# Side-chain choices in a nanobody against an X8 domain

The target is an X8 domain-containing protein from Pentapetalae: MAKSTGSLVFLSIFTLLLSCNLGGHLKFANGMLDQESWCVAKPSTIDVALNDNIQYGCIALGDCKMIQPGGSCFYPNTLLNHASVVMNQYYAANGRNTWNCFFSGSGLFVVSDPSYANCTYA

The starting binder is a nanobody (VHH): EVQLVESGGGVVQPGGSLRLSCAASGFRYRPNFMYWYRQAAGIERELIARITGDGDTYYVDSVKGRFTISRDNSENTMYLQMNSLRAEDTGLYYCAAPQYNLYTGEITKYWGQGTLVTVSS

Modelled complex:
């Protein structure tokens, strides 16, 4: 099916999809599709902002066991790692909307799964 | 060492305005969430407004449209502009800020000592 909007052309392809969903309108699953995305902290984010993101996310989520000692995402024990895990958990829990990854401009969308070792990003 | 200090309370006539301040100090990192609570005599303390570090706000219906919460992150200070005050707004106004401890998982809510607002004609 591609009518209506979705793959218009698949222009394949890319294009559009380029098309970037034209404001979020289109989604496909055909190998070259709108991939699930994750939200992480931009590498340039300063510690104050990383801590803000951790505080916001953990309080909003109610729990951040995965970045506590013994948690699967505790290592590496850096603000950048902890903030990225929490930001993505928040993003995923709130519907993966673009505004859920804003974090005062410190959020970065990635299209490759940033999981590592036994730390699985939601 | 962690302190939240409210100021700006006083006596005001109905329909009047006051601006409360809450200065935060001693936190290792500034609080992202900051709250205003109000406690009228004989009633439990109630949340009335909240603001985050990037400016997202929440208000309970009884103050929405009359009160405005804001913050200055460079001075680590939160404000509550209260307009169109009514007798039922009389009470102690408390500033609160939660902190999440990354290593223990505990959320501790820190409180100020309150500033009194009296609305009387």
């Amino acid at each position: 099916m591609a009518k209506s909007t979705g793959s218009l052309v698949f222009l394949s392809i890319f294009t559009l999809l380029l098309s970037c969903n034209l404001g979020g309108h289109l989604k496909f699953a055909n190998g070259m599709l709108d991939q699930e995305s994750w939200c992480v902290a931009k590498p340039s984010t300063i510690d104050v902002a990383l801590n803000d993101n951790i505080q916001y996310g953990c309080i909003a989520l109610g729990d951040c066991k995965m970045i506590q000692p013994g948690g699967s995402c505790f290592y590496p024990n850096t603000l950048l790692n902890h903030a990225s895990v929490v930001m993505n958990q928040y993003y995923a829990a709130n519907g993966r909307n673009t505004w859920n990854c804003f974090f005062s401009g410190s959020g970065l969308f990635v299209v490759s799964d940033p999981s590592y070792a036994n730390c699985t990003y939601a | 060492e962690v302190q939240l200090v409210e100021s700006g309370g006083g006596v005001v006539q109905p329909g009047g305005s006051l601006r409360l301040s809450c200065a935060a100090s001693g936190f290792r990192y500034r609080p992202n969430f900051m709250y205003w609570y109000r406690q009228a005599a004989g009633i439990e303390r109630e949340l009335i407004a909240r603001i985050t570090g990037d400016g997202d706000t929440y208000y309970v219906d009884s103050v929405k449209g009359r009160f405005t919460i804001s913050r200055d992150n460079s001075e680590n200070t939160m404000y509550l502009q209260m307009n169109s005050l009514r007798a039922e707004d009389t009470g102690l106004y408390y500033c609160a800020a939660p902190q999440y401890n990354l290593y223990t998982g505990e959320i501790t809510k820190y409180w100020g000592q309150g500033t009194l607002v009296t609305v009387s004609s």

The site is largely helical. Target residues Ile54, Tyr56, Cys58, Ile59 and Cys64 offer mostly nonpolar surface, accompanied by polar Asn51, Asp52, Gln55 and Gln68. The binder engages it mainly through two loops, CDR1 and CDR3. Numbering is sequential along each chain and follows no antibody scheme. All structures and binding changes here are computed predictions, not experimental observations.

Each mutation is made in the best design so far, called the reference, and compared with it.

## Round 1. Position 52

Binder Thr52, in CDR2, only grazes target Tyr56. Phenylalanine in place of Thr52: essentially no change in predicted binding. The ring rests against Tyr56, and binder Asn32 adds packing with target Asp52 and Gln55, but these contacts bring no evident benefit. The starting design remains the reference.

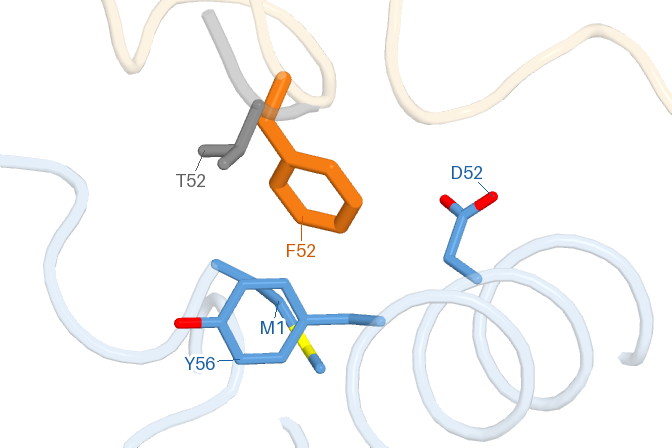
Phenylalanine (orange) in place of Thr52 (gray), with target Asp52 and Tyr56 in blue. Throughout, dashed lines are the polar contacts of just the one model drawn; only those that persist from model to model count as bonds in the text.

## Round 2. Position 100

Binder Tyr100, in CDR3, lies against target Cys58 and Cys64, hydrogen-bonding to Gln68 and, through its backbone, to Gln55. What is modeled here is phenylalanine in its place, and it appears to enhance binding greatly.

The ring keeps the cysteine contacts and now packs against Gln68, while the backbone bond survives. Binder Leu102 also gains packing and a backbone hydrogen bond with target Gln68. Removing the hydroxyl probably suits these nonpolar surroundings and may free Gln68 for a better partner. This variant becomes the reference.

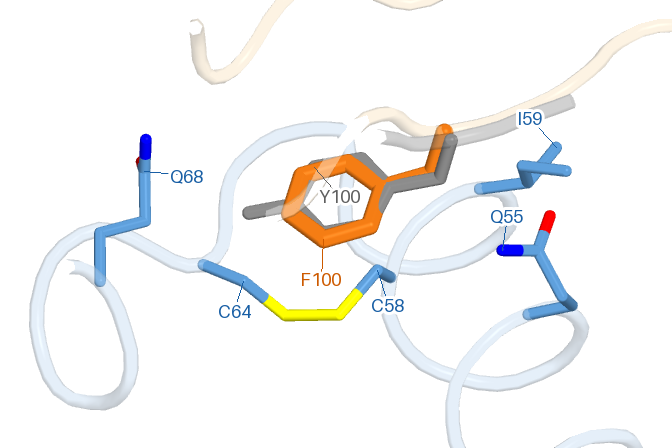
Phenylalanine in place of Tyr100, with target Gln55, Cys58, Cys64 and Gln68.

## Round 3. Position 29

Binder Tyr29, in CDR1, touches target Asn51. The binder carrying phenylalanine here is predicted to underperform the reference. Phe29 finds no stable contact, and the loop changes partners. Binder Arg28 takes over the salt bridge to target Asp52 from Arg30, and binder Asn32 loses its hold on target Asp52 and Tyr56. New packing by binder Pro31 and Phe33 apparently fails to compensate, suggesting that the hydroxyl helps position CDR1.

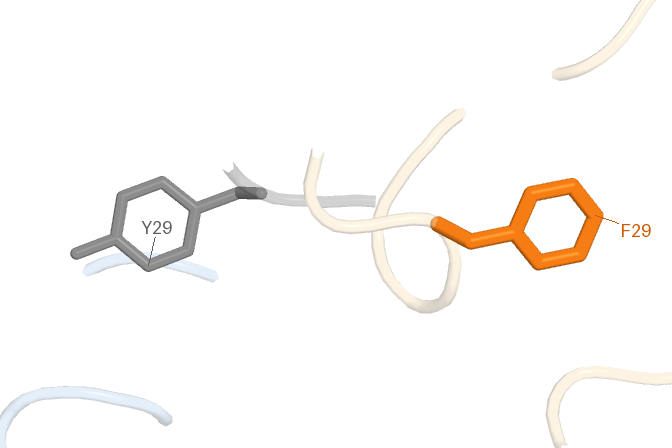
Phenylalanine in place of Tyr29, with the old binder overlaid on the new pose.

## Round 4. Position 105

Binder Gly105, in CDR3, just reaches target Gln68. Tyrosine in place of Gly105: about the same predicted binding. The new residue packs against target Ile54, Ile67, Gln68 and His82, with hydrogen bonds to Gln68 and His82. However, the binder shifts, and CDR1 gives up contacts with target Asn51 and Asp52. The gains and losses probably cancel, and glycine stays.

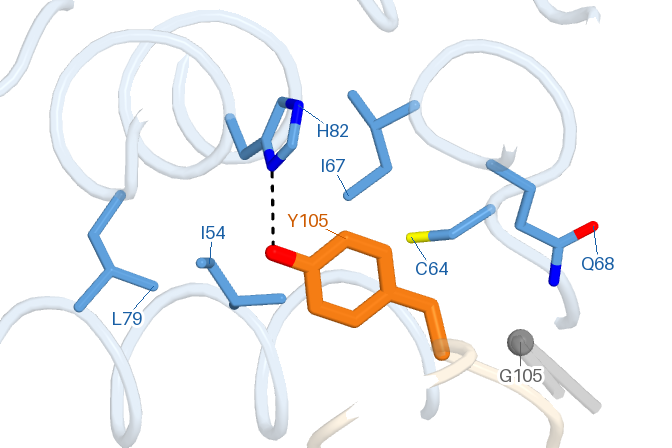
Tyrosine in place of Gly105 near target Ile67, Gln68 and His82, with the old binder overlaid on the new pose.

## Round 5. Position 107

Binder Ile107, in CDR3, sits against target Ile59 and Gly62. Leucine is modeled in its place, and it appears to impair binding. It keeps Ile59 but loses Gly62, while a hydrogen bond appears between binder Asp54 and target Ser104. Since leucine and isoleucine are the same size, the position of the branch probably matters.

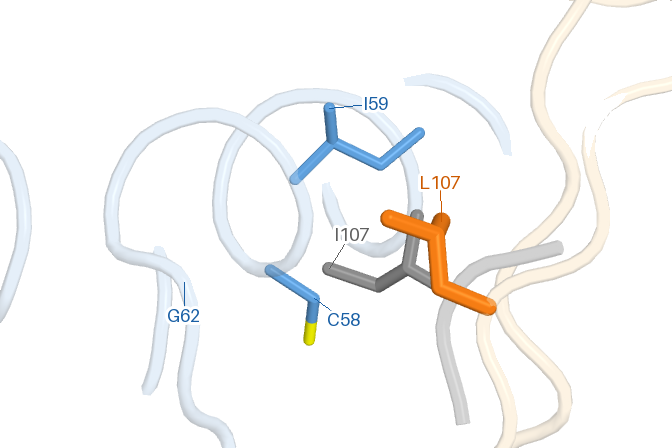
Leucine in place of Ile107, with target Cys58, Ile59 and Gly62.

## Round 6. Position 107

This variant carries phenylalanine in place of Ile107, the binder's contact with target Ile59 and Gly62. It is predicted to fall far short of the reference. The ring keeps both partners and adds target Cys58, and binder Phe33 reaches target Ala60. The contacts alone do not explain the loss, though a bulky ring may fit only with strain.

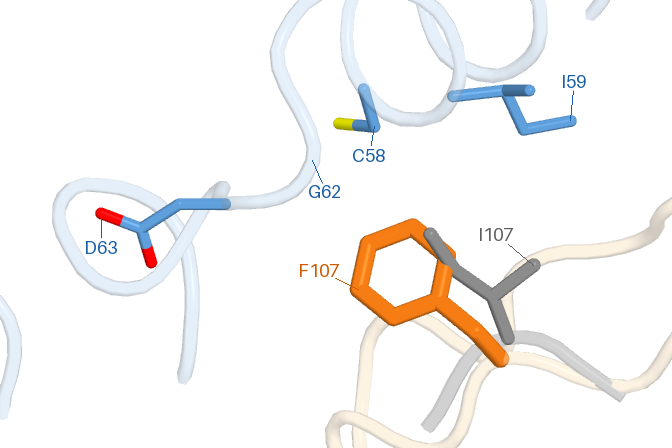
Phenylalanine in place of Ile107, with target Cys58, Ile59 and Gly62.

## Round 7. Position 105

Binder Gly105 makes only glancing contact with target Gln68. Leucine in its place: a much worse predicted binder. No reliable bound arrangement emerges. A large side chain may be hard to accommodate here, and leucine lacks the ring and hydroxyl with which tyrosine could compensate.

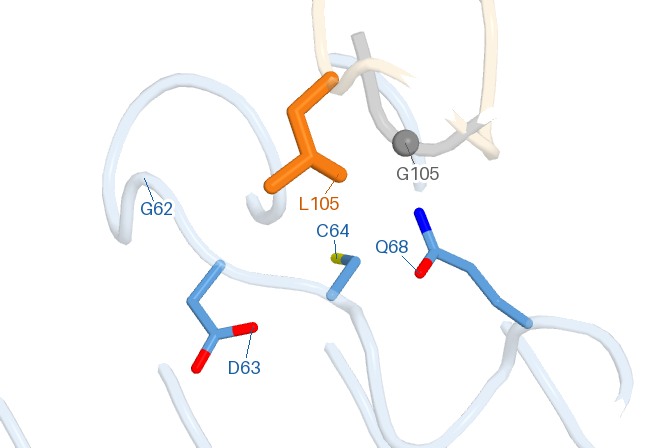
Leucine in place of Gly105, with target Gly62, Asp63, Cys64 and Gln68.

## Round 8. Position 100

Binder Phe100 packs against target Cys58, Cys64 and Gln68, and its backbone bonds to Gln55. The modeled mutation is serine in its place, and it appears to impair binding severely. The binder's placement becomes uncertain. Small, polar serine probably cannot cover the surface that the ring buries.

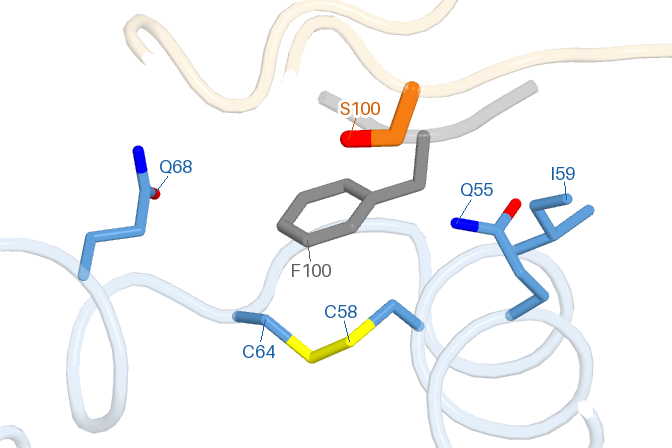
Serine in place of Phe100, overlaid on the reference pose, with target Cys58, Cys64 and Gln68.

## Round 9. Position 102

Binder Leu102, in CDR3, contacts target Ile67 and Gln68 and makes a backbone hydrogen bond to the latter. With aspartate in its place, the binder is predicted to underperform the reference by a wide margin. The complex cannot be modeled with confidence. A likely cause is the cost of stripping water from a charged group beside nonpolar Ile67.

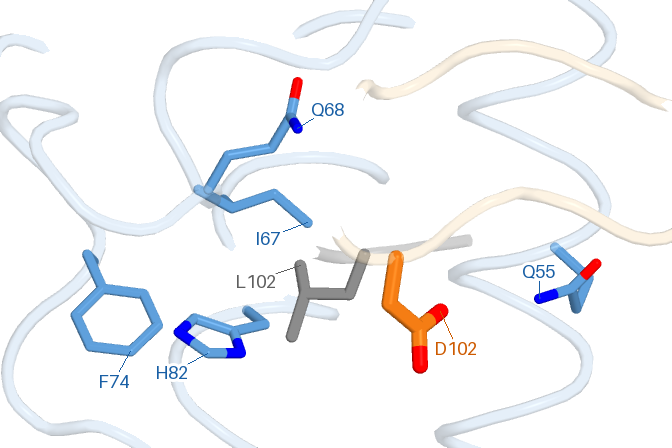
Aspartate in place of Leu102, overlaid on the reference pose, with target Ile67, Gln68 and Phe74.

## Round 10. Position 98

Binder Pro98, in CDR3, leans on target Ile59. Threonine in place of Pro98: no appreciable change in computed binding. Threonine touches the same residue, so the proline ring seems dispensable for this contact. With nothing gained, the reference keeps proline.

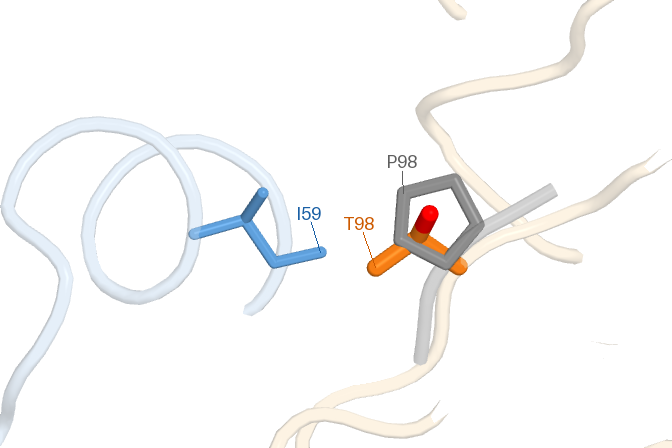
Threonine in place of Pro98, with target Ile59.

## Round 11. Position 32

Binder Asn32, in CDR1, hydrogen-bonds to the backbone of target Asp52 and touches Tyr56. What is modeled in this case is proline in its place, and it appears to enhance binding.

Proline trades the hydrogen bond for packing across target Gln55, Tyr56 and Ile59. Binder Tyr29 also reaches Gln55, and Phe100 exchanges target Gln68 for Ile54 and Ile59. The nonpolar ring probably suits this helix surface, and its restricted backbone may steady the loop. The reference now carries Pro32 and Phe100.

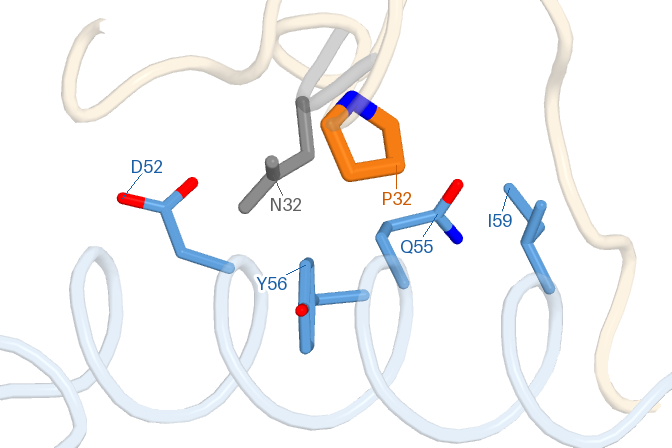
Proline in place of Asn32, with target Asp52, Gln55, Tyr56 and Ile59.

## Round 12. Position 98

Binder Pro98 still rests on target Ile59. Valine in its place: a worse predicted binder. Valine keeps that contact and binder Thr52 settles against target Tyr56, but Phe100 loses target Ile54. A small displacement of CDR3 may be responsible. Similarly shaped threonine is tolerated in the earlier reference, so branching alone is an unlikely explanation.

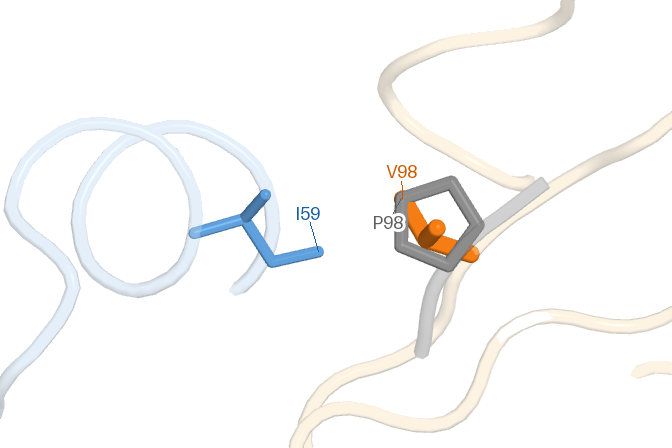
Valine in place of Pro98, with target Ile59.

## Round 13. Position 100

Binder Phe100 now covers target Ile54, Cys58, Ile59 and Cys64. Serine is modeled in its place, this time alongside Pro32, and it appears to weaken binding greatly. No dependable pose results. The packing added in CDR1 apparently cannot substitute for the ring.

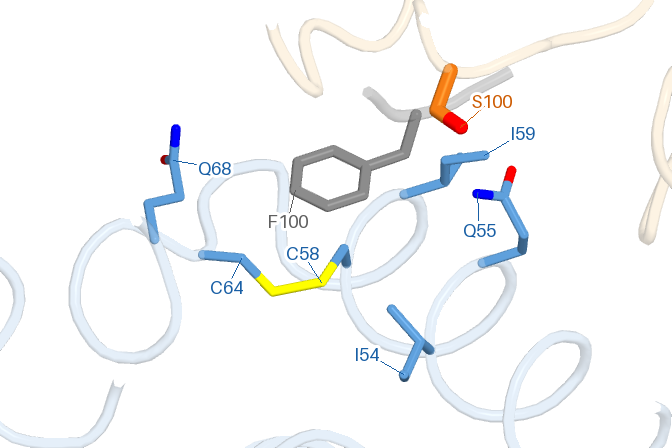
Serine in place of Phe100, overlaid on the reference pose, with target Ile54, Cys58, Ile59 and Cys64.

## Round 14. Position 100

Here the binder carries asparagine in place of Phe100, whose ring meets the target's isoleucines and cysteines. Its predicted binding falls far below that of the reference, and its position on the target is unresolved. Although larger than serine, asparagine brings an amide that probably finds few hydrogen-bond partners on this patch.

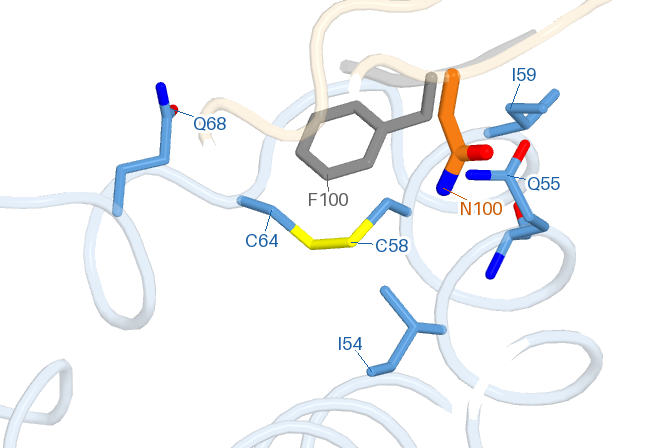
Asparagine in place of Phe100, overlaid on the reference pose, with target Ile54, Cys58, Ile59 and Cys64.

## Round 15. Position 29

Binder Tyr29 now contacts target Asn51 and Gln55. Phenylalanine in its place: a far worse binder by prediction. The modeled complex is too uncertain to assign contacts. As in round 3, the hydroxyl seems important, although the packing of Tyr29 does not reveal why.

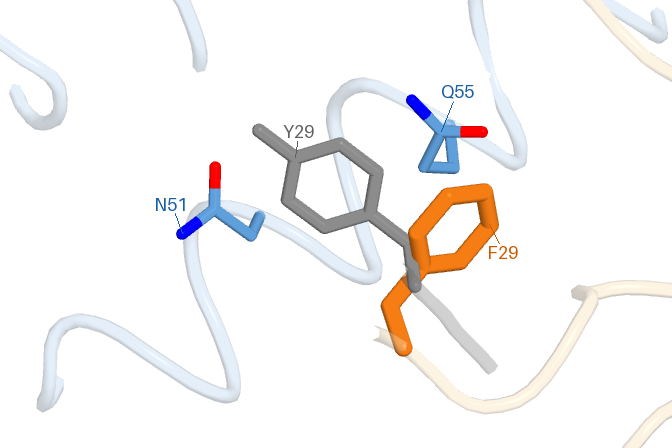
Phenylalanine in place of Tyr29, overlaid on the reference pose, with target Asn51 and Gln55.

## Round 16. Position 54

Binder Asp54, in CDR2, hydrogen-bonds to target Ser104. Asparagine is modeled in its place, and it appears to improve binding. Asn54 only brushes Ser104, so the contacts do not account for the gain. One possibility is that a neutral amide costs less than a charge to bring near this surface. Asn54 joins Pro32 and Phe100 in the reference.

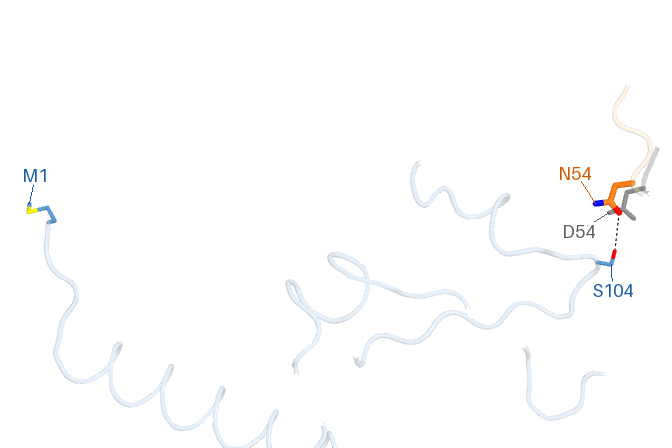
Asparagine in place of Asp54, with target Met1 and Ser104.

## Round 17. Position 52

Binder Thr52 remains in marginal contact with target Tyr56. The variant with phenylalanine in its place is predicted to bind far less well than the reference. The ring packs against Tyr56 as in round 1, leaving the penalty unexplained. The intervening mutations may leave the binder less freedom to accommodate it.

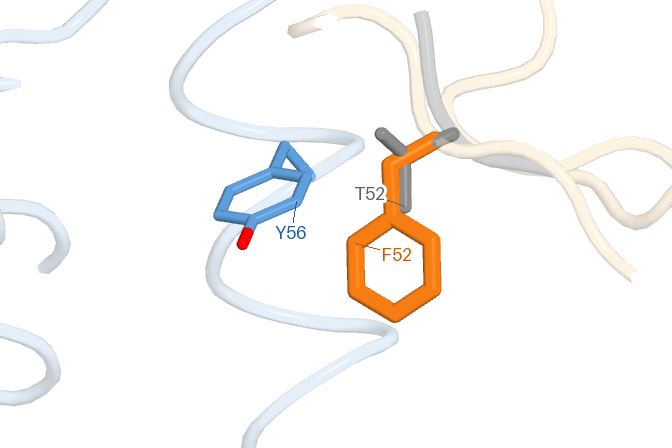
Phenylalanine in place of Thr52, with target Tyr56.

## Round 18. Position 100

Binder Phe100 spans target Ile54, Cys58, Ile59 and Cys64, with its backbone bonded to Gln55. Leucine in its place: much weaker predicted binding. Leucine keeps the bond and packs against Gln55, Cys58 and Ile59, but misses Ile54 and Cys64. Binder Leu102 and Tyr103 also lose packing with target Gln68 and Phe74, respectively. Nonpolar character alone seems insufficient without the breadth of a flat ring.

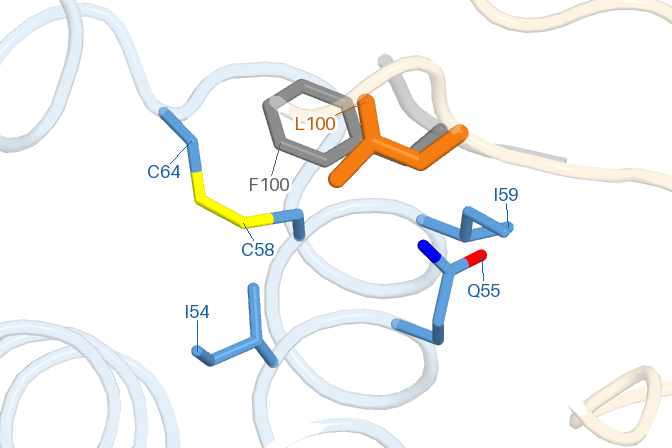
Leucine in place of Phe100, with target Ile54, Gln55, Cys58, Ile59 and Cys64.

## The resulting design

The best design carries Pro32, Asn54 and Phe100: EVQLVESGGGVVQPGGSLRLSCAASGFRYRPPFMYWYRQAAGIERELIARITGNGDTYYVDSVKGRFTISRDNSENTMYLQMNSLRAEDTGLYYCAAPQFNLYTGEITKYWGQGTLVTVSS

Its interface is modeled with confidence, and it is predicted to bind far better than the starting design.

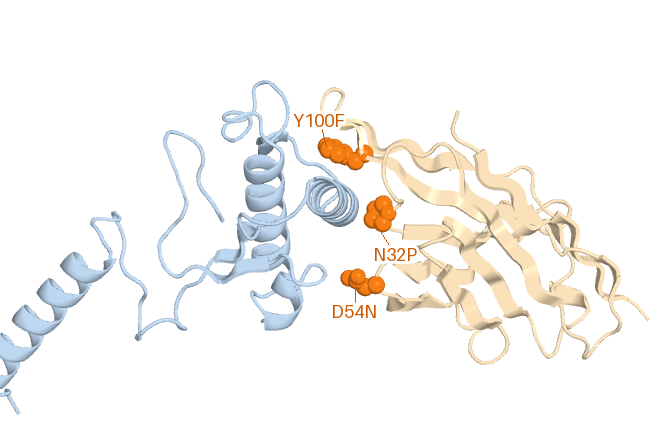
The final complex, with the target pale blue, the binder pale orange, and binder Pro32, Asn54 and Phe100 as orange spheres.

## What this target wants from a binder

The predictions favor closely fitted nonpolar side chains in CDR3. Phenylalanine at binder position 100 covers target Ile54, Cys58, Ile59 and Cys64, and is strongly preferred to tyrosine, leucine, serine or asparagine. Leucine at 102 meets target Ile67 and Gln68, while isoleucine at 107 fits target Ile59 and Gly62. Position 98 takes proline or, in the setting tested, threonine. Binder Tyr103 extends the interface to target Pro69 and Phe74, though alternatives are untested.

In CDR1, the predictions favor tyrosine at 29 and proline at 32 against the target helix, alongside the unvaried Arg30 salt bridge and Phe33 packing. In CDR2, they favor small threonine at 52 and neutral asparagine at 54.

The changes they argue against are losing the ring at 100 or the hydroxyl at 29, and introducing aspartate at 102, leucine at 105, valine at 98, or leucine or phenylalanine at 107. Aromatic rings at 52, 105 and 107 all add contacts without improving predicted binding, so on this surface the fit of a side chain appears to matter more than how much it touches.